# Nanobody recognition of a helical face of RelE

A binder for this site on the addiction module toxin RelE, from Gammaproteobacteria, faced a mixed chemical problem. Leucine, phenylalanine and methionine side chains lay among charged and polar groups on a largely helical surface. Covering the greasy parts meant also displacing water from their polar neighbours, which is costly unless those groups find new partners. All effects on binding described here were inferred from computed structures, and none was measured.

RelE sequence: MLRIFETKYFYKWAEAHNIEDNSLVKAIDELCYGNTDGDLGGFLHKKRVARQGQGKSKGYRTIIALKIDEKAFFVYGFAKNDLGNIDTKTLKAFKQLAKDFMSMNNTQIELALSNKELFEVDNHGKK

Starting nanobody sequence: QVQLVESGGGLVQPGRSLRLSCAASGYSISLNVMAWYRQAPGKQRELVASITFLRRTDYADSVKGRFTISRDNGKNTVYLQMNSLKPEDTAVYYCNVLGGNYWGQGTQVTVSS

Backbone model:
Amino acid sequence: MLRIFETKYFYKWAEAHNIEDNSLVKAIDELCYGNTDGDLGGFLHKKRVARQGQGKSKGYRTIIALKIDEKAFFVYGFAKNDLGNIDTKTLKAFKQLAKDFMSMNNTQIELALSNKELFEVDNHGKK
Amino acid sequence: QVQLVESGGGLVQPGRSLRLSCAASGYSISLNVMAWYRQAPGKQRELVASITFLRRTDYADSVKGRFTISRDNGKNTVYLQMNSLKPEDTAVYYCNVLGGNYWGQGTQVTVSS
């Protein structure tokens, strides 16, 4: 089962913008099926997330580090037009960050969750 | 509220060293990329060095081999060791989380004879 995480920065940003967990899960499901708003290379994807009660065209954009069938990290969020193209140096640094997240073992992840540096999104909407 | 306080700047002769510090409060630097930027008068702010939480680093070509970025997550602090300083390194130096929009006052570094 793919595990979904938010960084503390993203968690607070998502809270402030009323983004529900089910929207995050839906975005990851779509991304895993190849529906991306931008493959940025490495593990990084740009993906739109709908605001509660709104379509994706009026929603927010997110940066996601994804390793298929294993784990996903929501790292950064922004409103439409708040961030245009990510400059090359910033993208390189985000790719290095993604490598760090993909290098975390389970012990490191559980410690980060315990310390409230990561927040796990419930991906078990049981059928 | 987030605050980033830069310190350690000064006036030094070419070839000398300085160590800058950036203390963060109201924000944990764990699991983030921290970066040092600099801005000389009349120039755009440029990324000088970055460090991820597992300490992967990157440097601008102009400072590679002379500057070293490091971090101490326990002290919520980021450092920039600047060796072999040149007049072209003269600027106000700022730290930030990568992609952050909040900027402190910075710390002035002046390298001159």
């Amino acid at each position: 089962m793919l595990r979904i995480f938010e960084t503390k920065y993203f968690y607070k940003w998502a809270e402030a913008h009323n983004i529900e967990d089910n929207s995050l899960v839906k975005a990851i499901d779509e991304l895993c099926y190849g529906n991306t708003d931008g493959d940025l290379g490495g593990f990084l994807h740009k993906k739109r997330v709908a605001r509660q009660g709104q379509g994706k065209s009026k929603g927010y954009r997110t940066i996601i580090a994804l390793k298929i069938d294993e784990k996903a990290f929501f790292v950064y969020g922004f409103a439409k037009n708040d961030l245009g193209n990510i400059d090359t140096k910033t993208l390189k640094a985000f790719k290095q960050l993604a490598k760090d997240f993909m290098s975390m073992n389970n012990t490191q992840i559980e410690l980060a969750l315990s310390n409230k540096e990561l927040f796990e999104v419930d991906n078990h909407g049981k059928k | 509220q987030v605050q980033l306080v830069e310190s350690g700047g000064g006036l030094v002769q070419p070839g000398r060293s300085l160590r800058l510090s950036c203390a963060a409060s109201g924000y944990s630097i764990s699991l983030n990329v921290m970066a040092w930027y600099r801005q000389a008068p009349g120039k755009q702010r440029e990324l000088v060095a970055s460090i991820t939480f597992l300490r992967r680093t990157d440097y601008a070509d102009s400072v590679k081999g002379r500057f070293t970025i490091s971090r101490d997550n326990g002290k919520n602090t980021v450092y920039l060791q600047m060796n072999s300083l040149k007049p072209e390194d003269t600027a106000v130096y700022y730290c930030n989380v990568l992609g952050g929009n909040y900027w402190g006052q910075g710390t002035q570094v002046t390298v001159s004879s």

Each variant was built on the baseline, the best design up to that point. Target residues are marked as RelE's or the target's, and all others belong to the nanobody. Numbering is sequential along each chain and follows no antibody scheme.

## CDR2 and the RelE helix

The CDR2 edit p.Phe53Tyr made the modelled interface deteriorate sharply. Phe53 had nestled against RelE Leu97, Asp100, Phe101 and Met104. Tyrosine kept the backbone hydrogen bond to target Asp100 but lost the side-chain packing. Its added hydroxyl probably suited this mostly nonpolar patch poorly, in either shape or polarity.

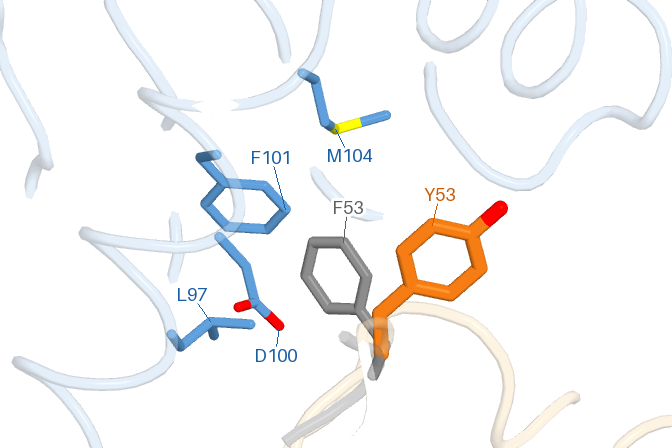
The p.Phe53Tyr edit, with the old side chain in gray, the new one in orange, and RelE Leu97, Asp100, Phe101 and Met104 in blue. The close-ups each come from a single predicted structure, whose polar contacts are dashed; the text goes by what most predictions agree on, which may be fewer bonds.

Together, p.Leu54Phe and p.Asp58Pro in CDR2 were predicted to be very harmful. Phe54 retained leucine's contacts with RelE Asp100 and also reached target Ser103 and Met104. Pro58 lay against RelE Lys92, Ala93 and Gln96 but could not replace aspartate's salt bridge to that lysine. Elsewhere, Leu31 lost contact with target Phe101. The wider packing apparently did not repay these losses, although neither edit was tested alone.

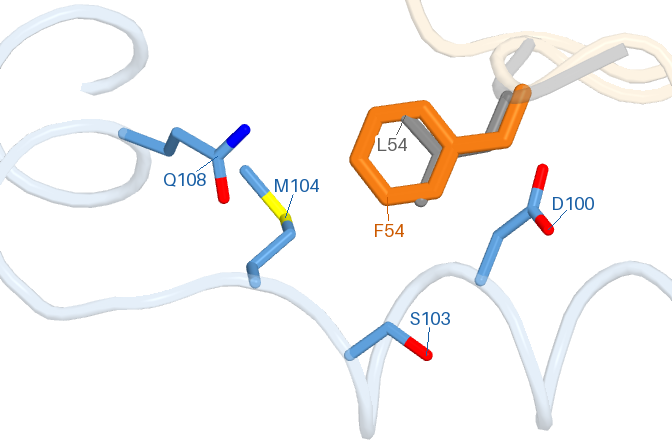
The p.Leu54Phe edit beside RelE Asp100, Ser103, Met104 and Gln108.

With p.Ser28Ile in CDR1 and p.Ser50Lys in CDR2, the modelled interface deteriorated greatly. Ser28 had hydrogen-bonded to RelE Glu117, while Ser50 only grazed target Ala93 and Gln96. The variant could not be placed reliably, so its contacts were unknown. Removing a hydroxyl and introducing a long, charged side chain were both plausible costs.

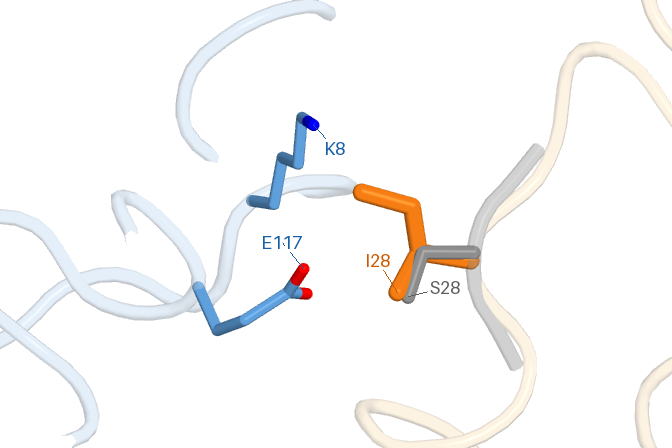
The p.Ser28Ile edit, laid onto the earlier design's pose, with RelE Lys8 and Glu117.

## CDR1 and CDR2 around the hydrophobic patch

The CDR1 edit p.Asn32Asp was predicted to be helpful, and this variant became the baseline. Both asparagine and the similarly shaped, negatively charged aspartate only brushed RelE Leu97. Leu31 lost its packing against target Phe101, and Gly99 lost a backbone hydrogen bond to target Tyr76. These contacts did not explain the gain.

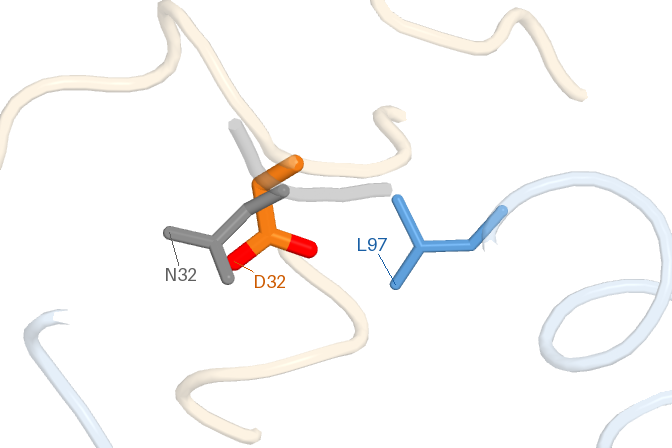
The p.Asn32Asp edit near RelE Leu97.

Combining p.Phe53Leu in CDR2 with p.Tyr102Val in CDR3 caused a large deterioration of the modelled interface. Phe53 had covered the hydrophobic patch around RelE Leu97 and Phe101, whereas Tyr102 had scarcely met target Tyr9. No dependable binding geometry emerged. The ring at position 53 seemed the greater loss, but this pair could not establish that.

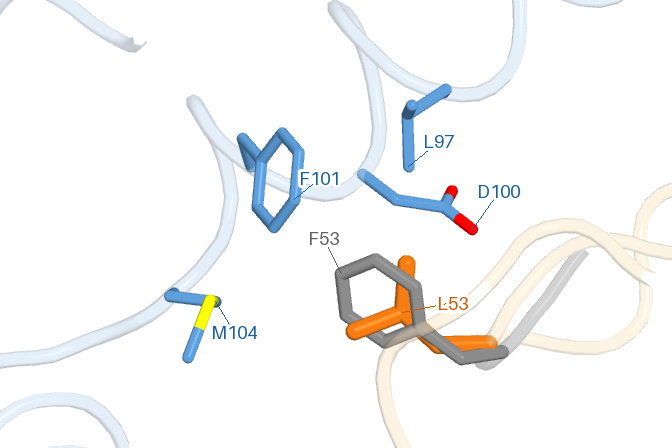
The p.Phe53Leu edit of the paired variant, with RelE Leu97, Asp100, Phe101 and Met104.

The CDR1 pair p.Leu31Pro and p.Asp32Asn was predicted to be strongly harmful. Leu31 had rested against RelE Glu117 and Leu118, and the variant had no trustworthy placement. Because the second edit undid the earlier gain, proline was the only difference from the starting design. It may have cost the pose by shortening the side chain or constraining the loop.

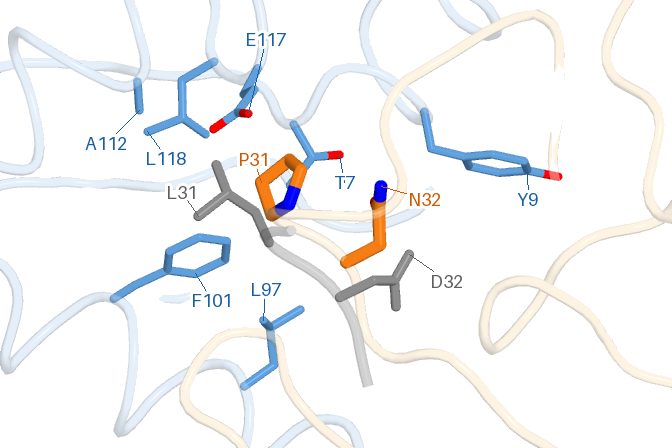
The p.Leu31Pro and p.Asp32Asn edits, with RelE residues including Leu97, Phe101, Glu117 and Leu118.

On its own, p.Phe53Leu made the modelled interface deteriorate severely. The nanobody's position was again uncertain, so the edit at position 102 had not been needed for that result. Hydrophobicity alone seemed insufficient at position 53: leucine probably lacked the reach and flat face with which phenylalanine spanned RelE Leu97, Phe101 and Met104.

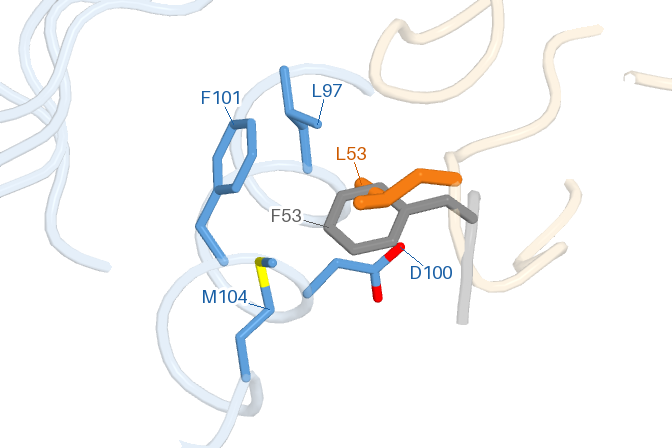
The single p.Phe53Leu edit among RelE Leu97, Asp100, Phe101 and Met104.

## The polar contacts around RelE Asp100

For p.Ser28Lys in CDR1 with p.Thr52Tyr in CDR2, the predicted harm was large. Lys28 lost serine's hydrogen bond to RelE Glu117 and made only glancing contact, despite its complementary charge. Tyr52 leaned on target Ala93 and Gln96 but gave up threonine's hydrogen bond to target Asp100. The backbones of Phe53 and Leu54 also lost their bonds to that aspartate, suggesting that the loop had shifted. New packing of Tyr27 against RelE Tyr9 and of Asn101 against RelE Tyr76 did not compensate.

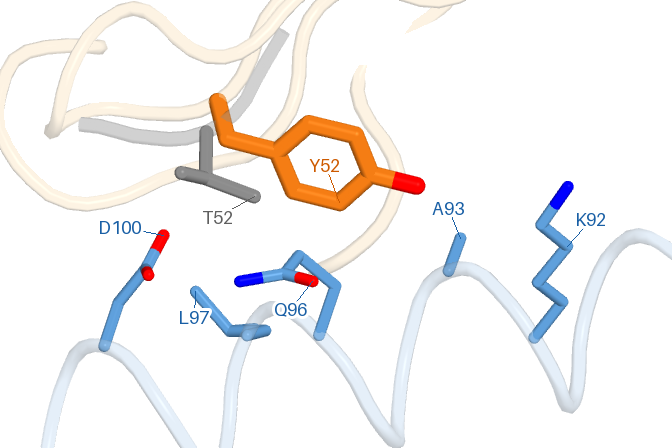
The p.Thr52Tyr edit with RelE Lys92, Ala93, Gln96, Leu97 and Asp100.

After p.Arg56Ser in CDR2 and p.Leu98Lys in CDR3, the modelled interface deteriorated heavily. Arg56 had formed a salt bridge with RelE Asp100, hydrogen-bonded to target Ser103 and lain along target Lys99, whereas serine held no lasting contact. Lys98 kept leucine's contact with RelE Ala93 but lost target Phe94. A charge beside those nonpolar residues may have been costly, though the two effects were not separated.

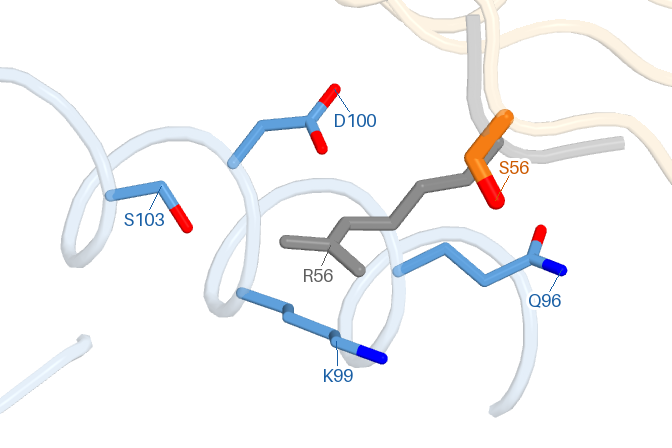
The p.Arg56Ser edit near RelE Gln96, Lys99, Asp100 and Ser103.

The edits p.Val33Leu in CDR1 and p.Thr52Leu in CDR2 were jointly predicted to be very harmful. Val33 had sat against RelE Leu97, and Thr52 against target Gln96 and Asp100. No reliable complex was obtained. The larger side chains may have crowded the helix, and leucine could not supply threonine's hydrogen bond.

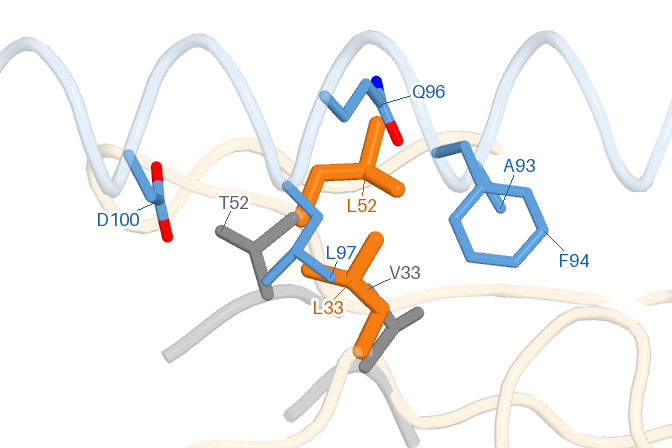
The p.Thr52Leu and p.Val33Leu edits, laid onto the earlier design's pose, with RelE Ala93, Phe94, Gln96, Leu97 and Asp100.

The single edit p.Thr52Asn brought a steep deterioration in the modelled interface. Although asparagine can donate hydrogen bonds, the variant found no well-defined pose. Polarity therefore seemed insufficient here, and threonine's compact, branched shape probably mattered for presenting a hydroxyl to RelE Asp100.

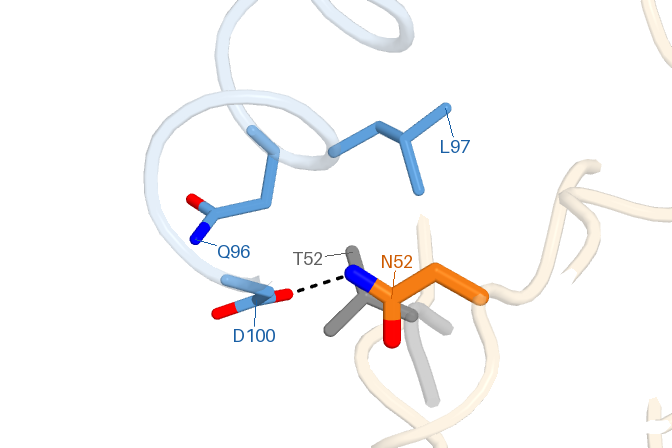
The p.Thr52Asn edit beside RelE Gln96, Leu97 and Asp100.

Further along CDR2, p.Thr57Asp was predicted to be harmless but offered no advantage, and it was not kept. Either side chain merely skimmed RelE Gln96, which probably explained why a new charge was tolerated. Gly99 regained its backbone hydrogen bond to target Tyr76 without evident benefit.

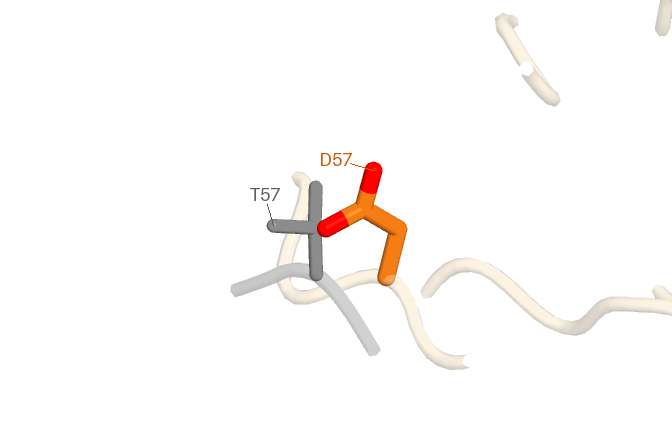
The p.Thr57Asp edit, with no RelE residue close enough to be drawn.

Pairing p.Phe53Thr in CDR2 with p.Leu98Ile in CDR3 made the modelled interface deteriorate greatly. Thr53 still touched RelE Asp100 and bonded to it through the backbone, but it no longer met target Leu97, Phe101 or Met104. Ile98 preserved the contacts with RelE Ala93 and Phe94, and Gly99 recovered its bond to target Tyr76. Loss of the ring was the likelier cause, in keeping with the other edits at position 53.

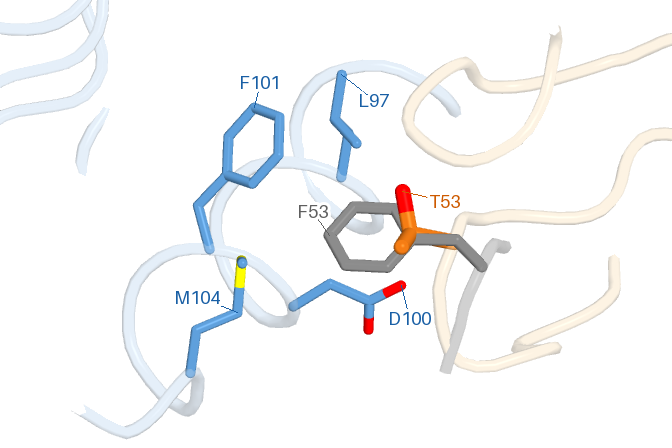
The p.Phe53Thr edit with RelE Leu97, Asp100, Phe101 and Met104.

In CDR2, p.Arg56Tyr was predicted to be highly harmful. Tyrosine settled against RelE Gln96 and abandoned arginine's contacts with target Lys99, Asp100 and Ser103. A new backbone hydrogen bond from Asn101 to RelE Tyr9 did not offset the change. The cost could have come from the lost polar contacts, from accommodating a rigid ring, or from both.

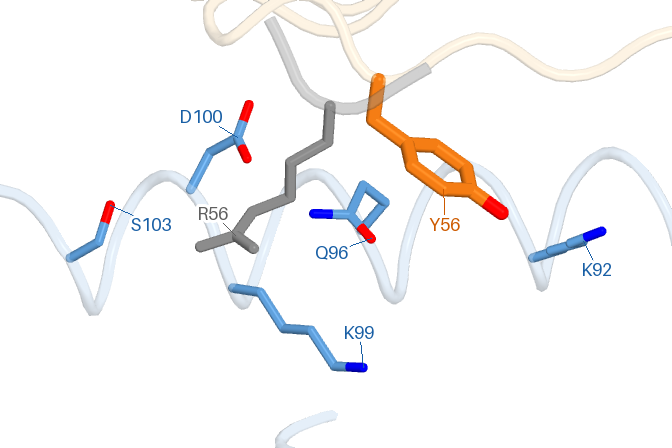
The p.Arg56Tyr edit near RelE Lys92, Gln96, Lys99, Asp100 and Ser103.

## The flanking contacts of the three loops

With p.Leu31Phe in CDR1, the modelled interface deteriorated. The ring kept contact with RelE Glu117 and reached target Met104 and Ala112, but it left target Leu118. Neighbouring Ser30 also lost its hydrogen bond to RelE Glu117. The extra bulk seemed to disturb an arrangement that leucine had fitted.

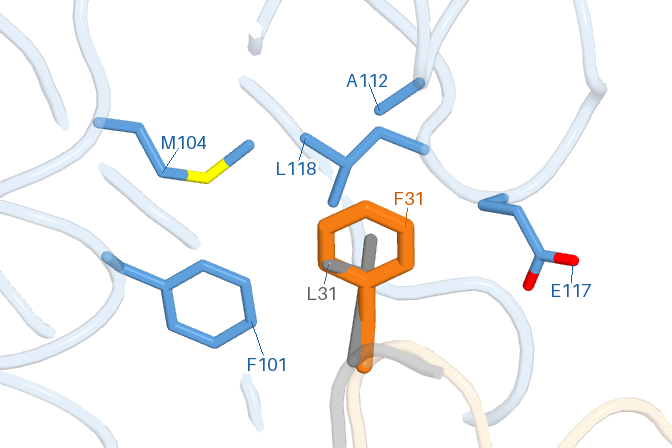
The p.Leu31Phe edit among RelE Phe101, Met104, Ala112, Glu117 and Leu118.

The CDR3 edit p.Tyr102Phe left the modelled interface about as good as before, and the baseline stayed. Phenylalanine made fuller contact with RelE Tyr9 than tyrosine had. Neither this packing nor the missing hydroxyl appeared to matter much.

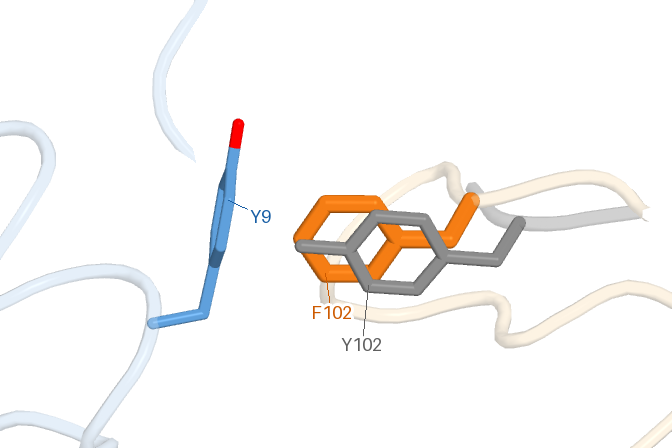
The p.Tyr102Phe edit beside RelE Tyr9.

When p.Arg56Ser in CDR2 was combined with p.Gly100Pro in CDR3, the modelled interface improved, and both edits joined p.Asn32Asp in the baseline. Ser56 only brushed RelE Gln96 and Asp100, giving up arginine's salt bridge. Pro100 fitted against target Tyr9 and Tyr76, where glycine had hardly reached the former. Elsewhere, Asp32 gained a salt bridge to RelE Lys8, and Leu31 returned to target Phe101. Leu98 lost its packing against RelE Ala93 but gained a backbone hydrogen bond to target Tyr76.

Proline often sits well against aromatic rings, and it may also have stiffened CDR3 in a useful shape. Neither edit was tested alone, so the gain belonged to the pair. The contrast with the variant that combined Ser56 and Lys98 showed that arginine was dispensable in at least one setting.

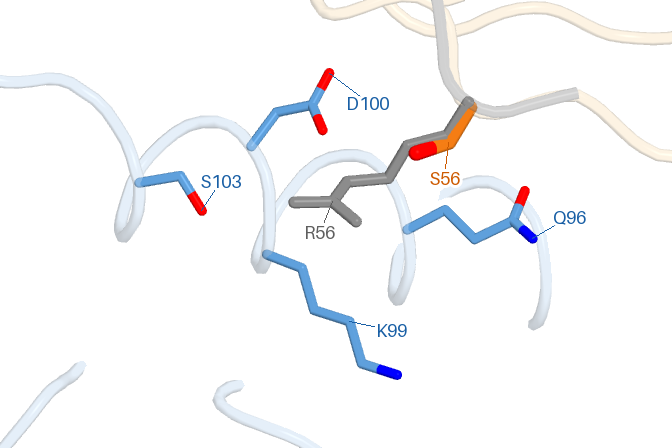
The p.Arg56Ser edit with RelE Gln96, Lys99, Asp100 and Ser103.

The combination of p.Tyr27Phe in CDR1 and p.Leu54Ser in CDR2 was predicted to be harmful. Tyr27 had lain against RelE Lys8, whereas Phe27 only grazed target Tyr9. Ser54 kept the backbone bond to RelE Asp100 and replaced leucine's packing with a side-chain hydrogen bond. Asp32 and Tyr102 gained contacts with target Tyr9, but Pro100 lost target Tyr76. The new contacts apparently did not repay the lost packing, and each edit's share remained unresolved.

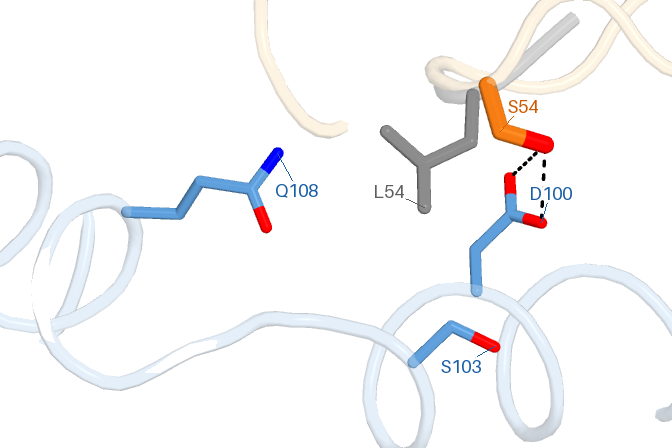
The p.Leu54Ser edit near RelE Asp100, Ser103 and Gln108.

## The whole interface

The best design carried p.Asn32Asp, p.Arg56Ser and p.Gly100Pro. Its interface was modelled with confidence and was greatly improved over that of the starting nanobody.

Final nanobody sequence: QVQLVESGGGLVQPGRSLRLSCAASGYSISLDVMAWYRQAPGKQRELVASITFLRSTDYADSVKGRFTISRDNGKNTVYLQMNSLKPEDTAVYYCNVLGPNYWGQGTQVTVSS

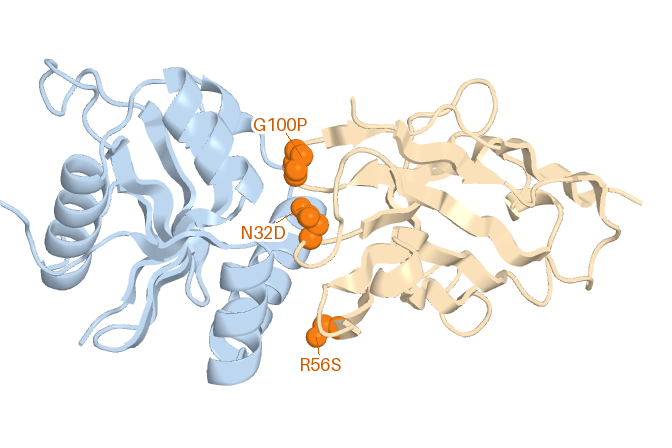
The final complex, with RelE in pale blue, the nanobody in pale orange and the side chains that differ from the start as orange spheres.

The predictions favored a binder anchored through CDR2. Position 53 called for phenylalanine over RelE Leu97, Phe101 and Met104. Position 52 called for the small, hydroxyl-bearing threonine, which joined the backbones of Phe53 and Leu54 in bonding to target Asp100. Along the same helix, the best design retained Val33 against RelE Leu97, framework Leu47 against target Lys89, and Asp58 paired with target Lys92.

In CDR1, the models favored leucine at position 31 and aspartate at position 32, which ultimately paired with RelE Lys8. Tyr27 lay against that lysine, while Ser28 and Ser30 offered small polar partners to target Glu117. In CDR3, proline at position 100 against RelE Tyr9 and Tyr76 was favored in combination with serine at position 56. Positions 57 and 102 tolerated aspartate and phenylalanine, respectively, without benefit.

The predictions argued most strongly against replacing Phe53 or Thr52, even with chemically similar residues. They also disfavored phenylalanine or proline at position 31, tyrosine at position 56 and, less certainly, lysine at position 98. Reaching additional target residues was generally a poor trade when it disturbed the existing packing and hydrogen bonds.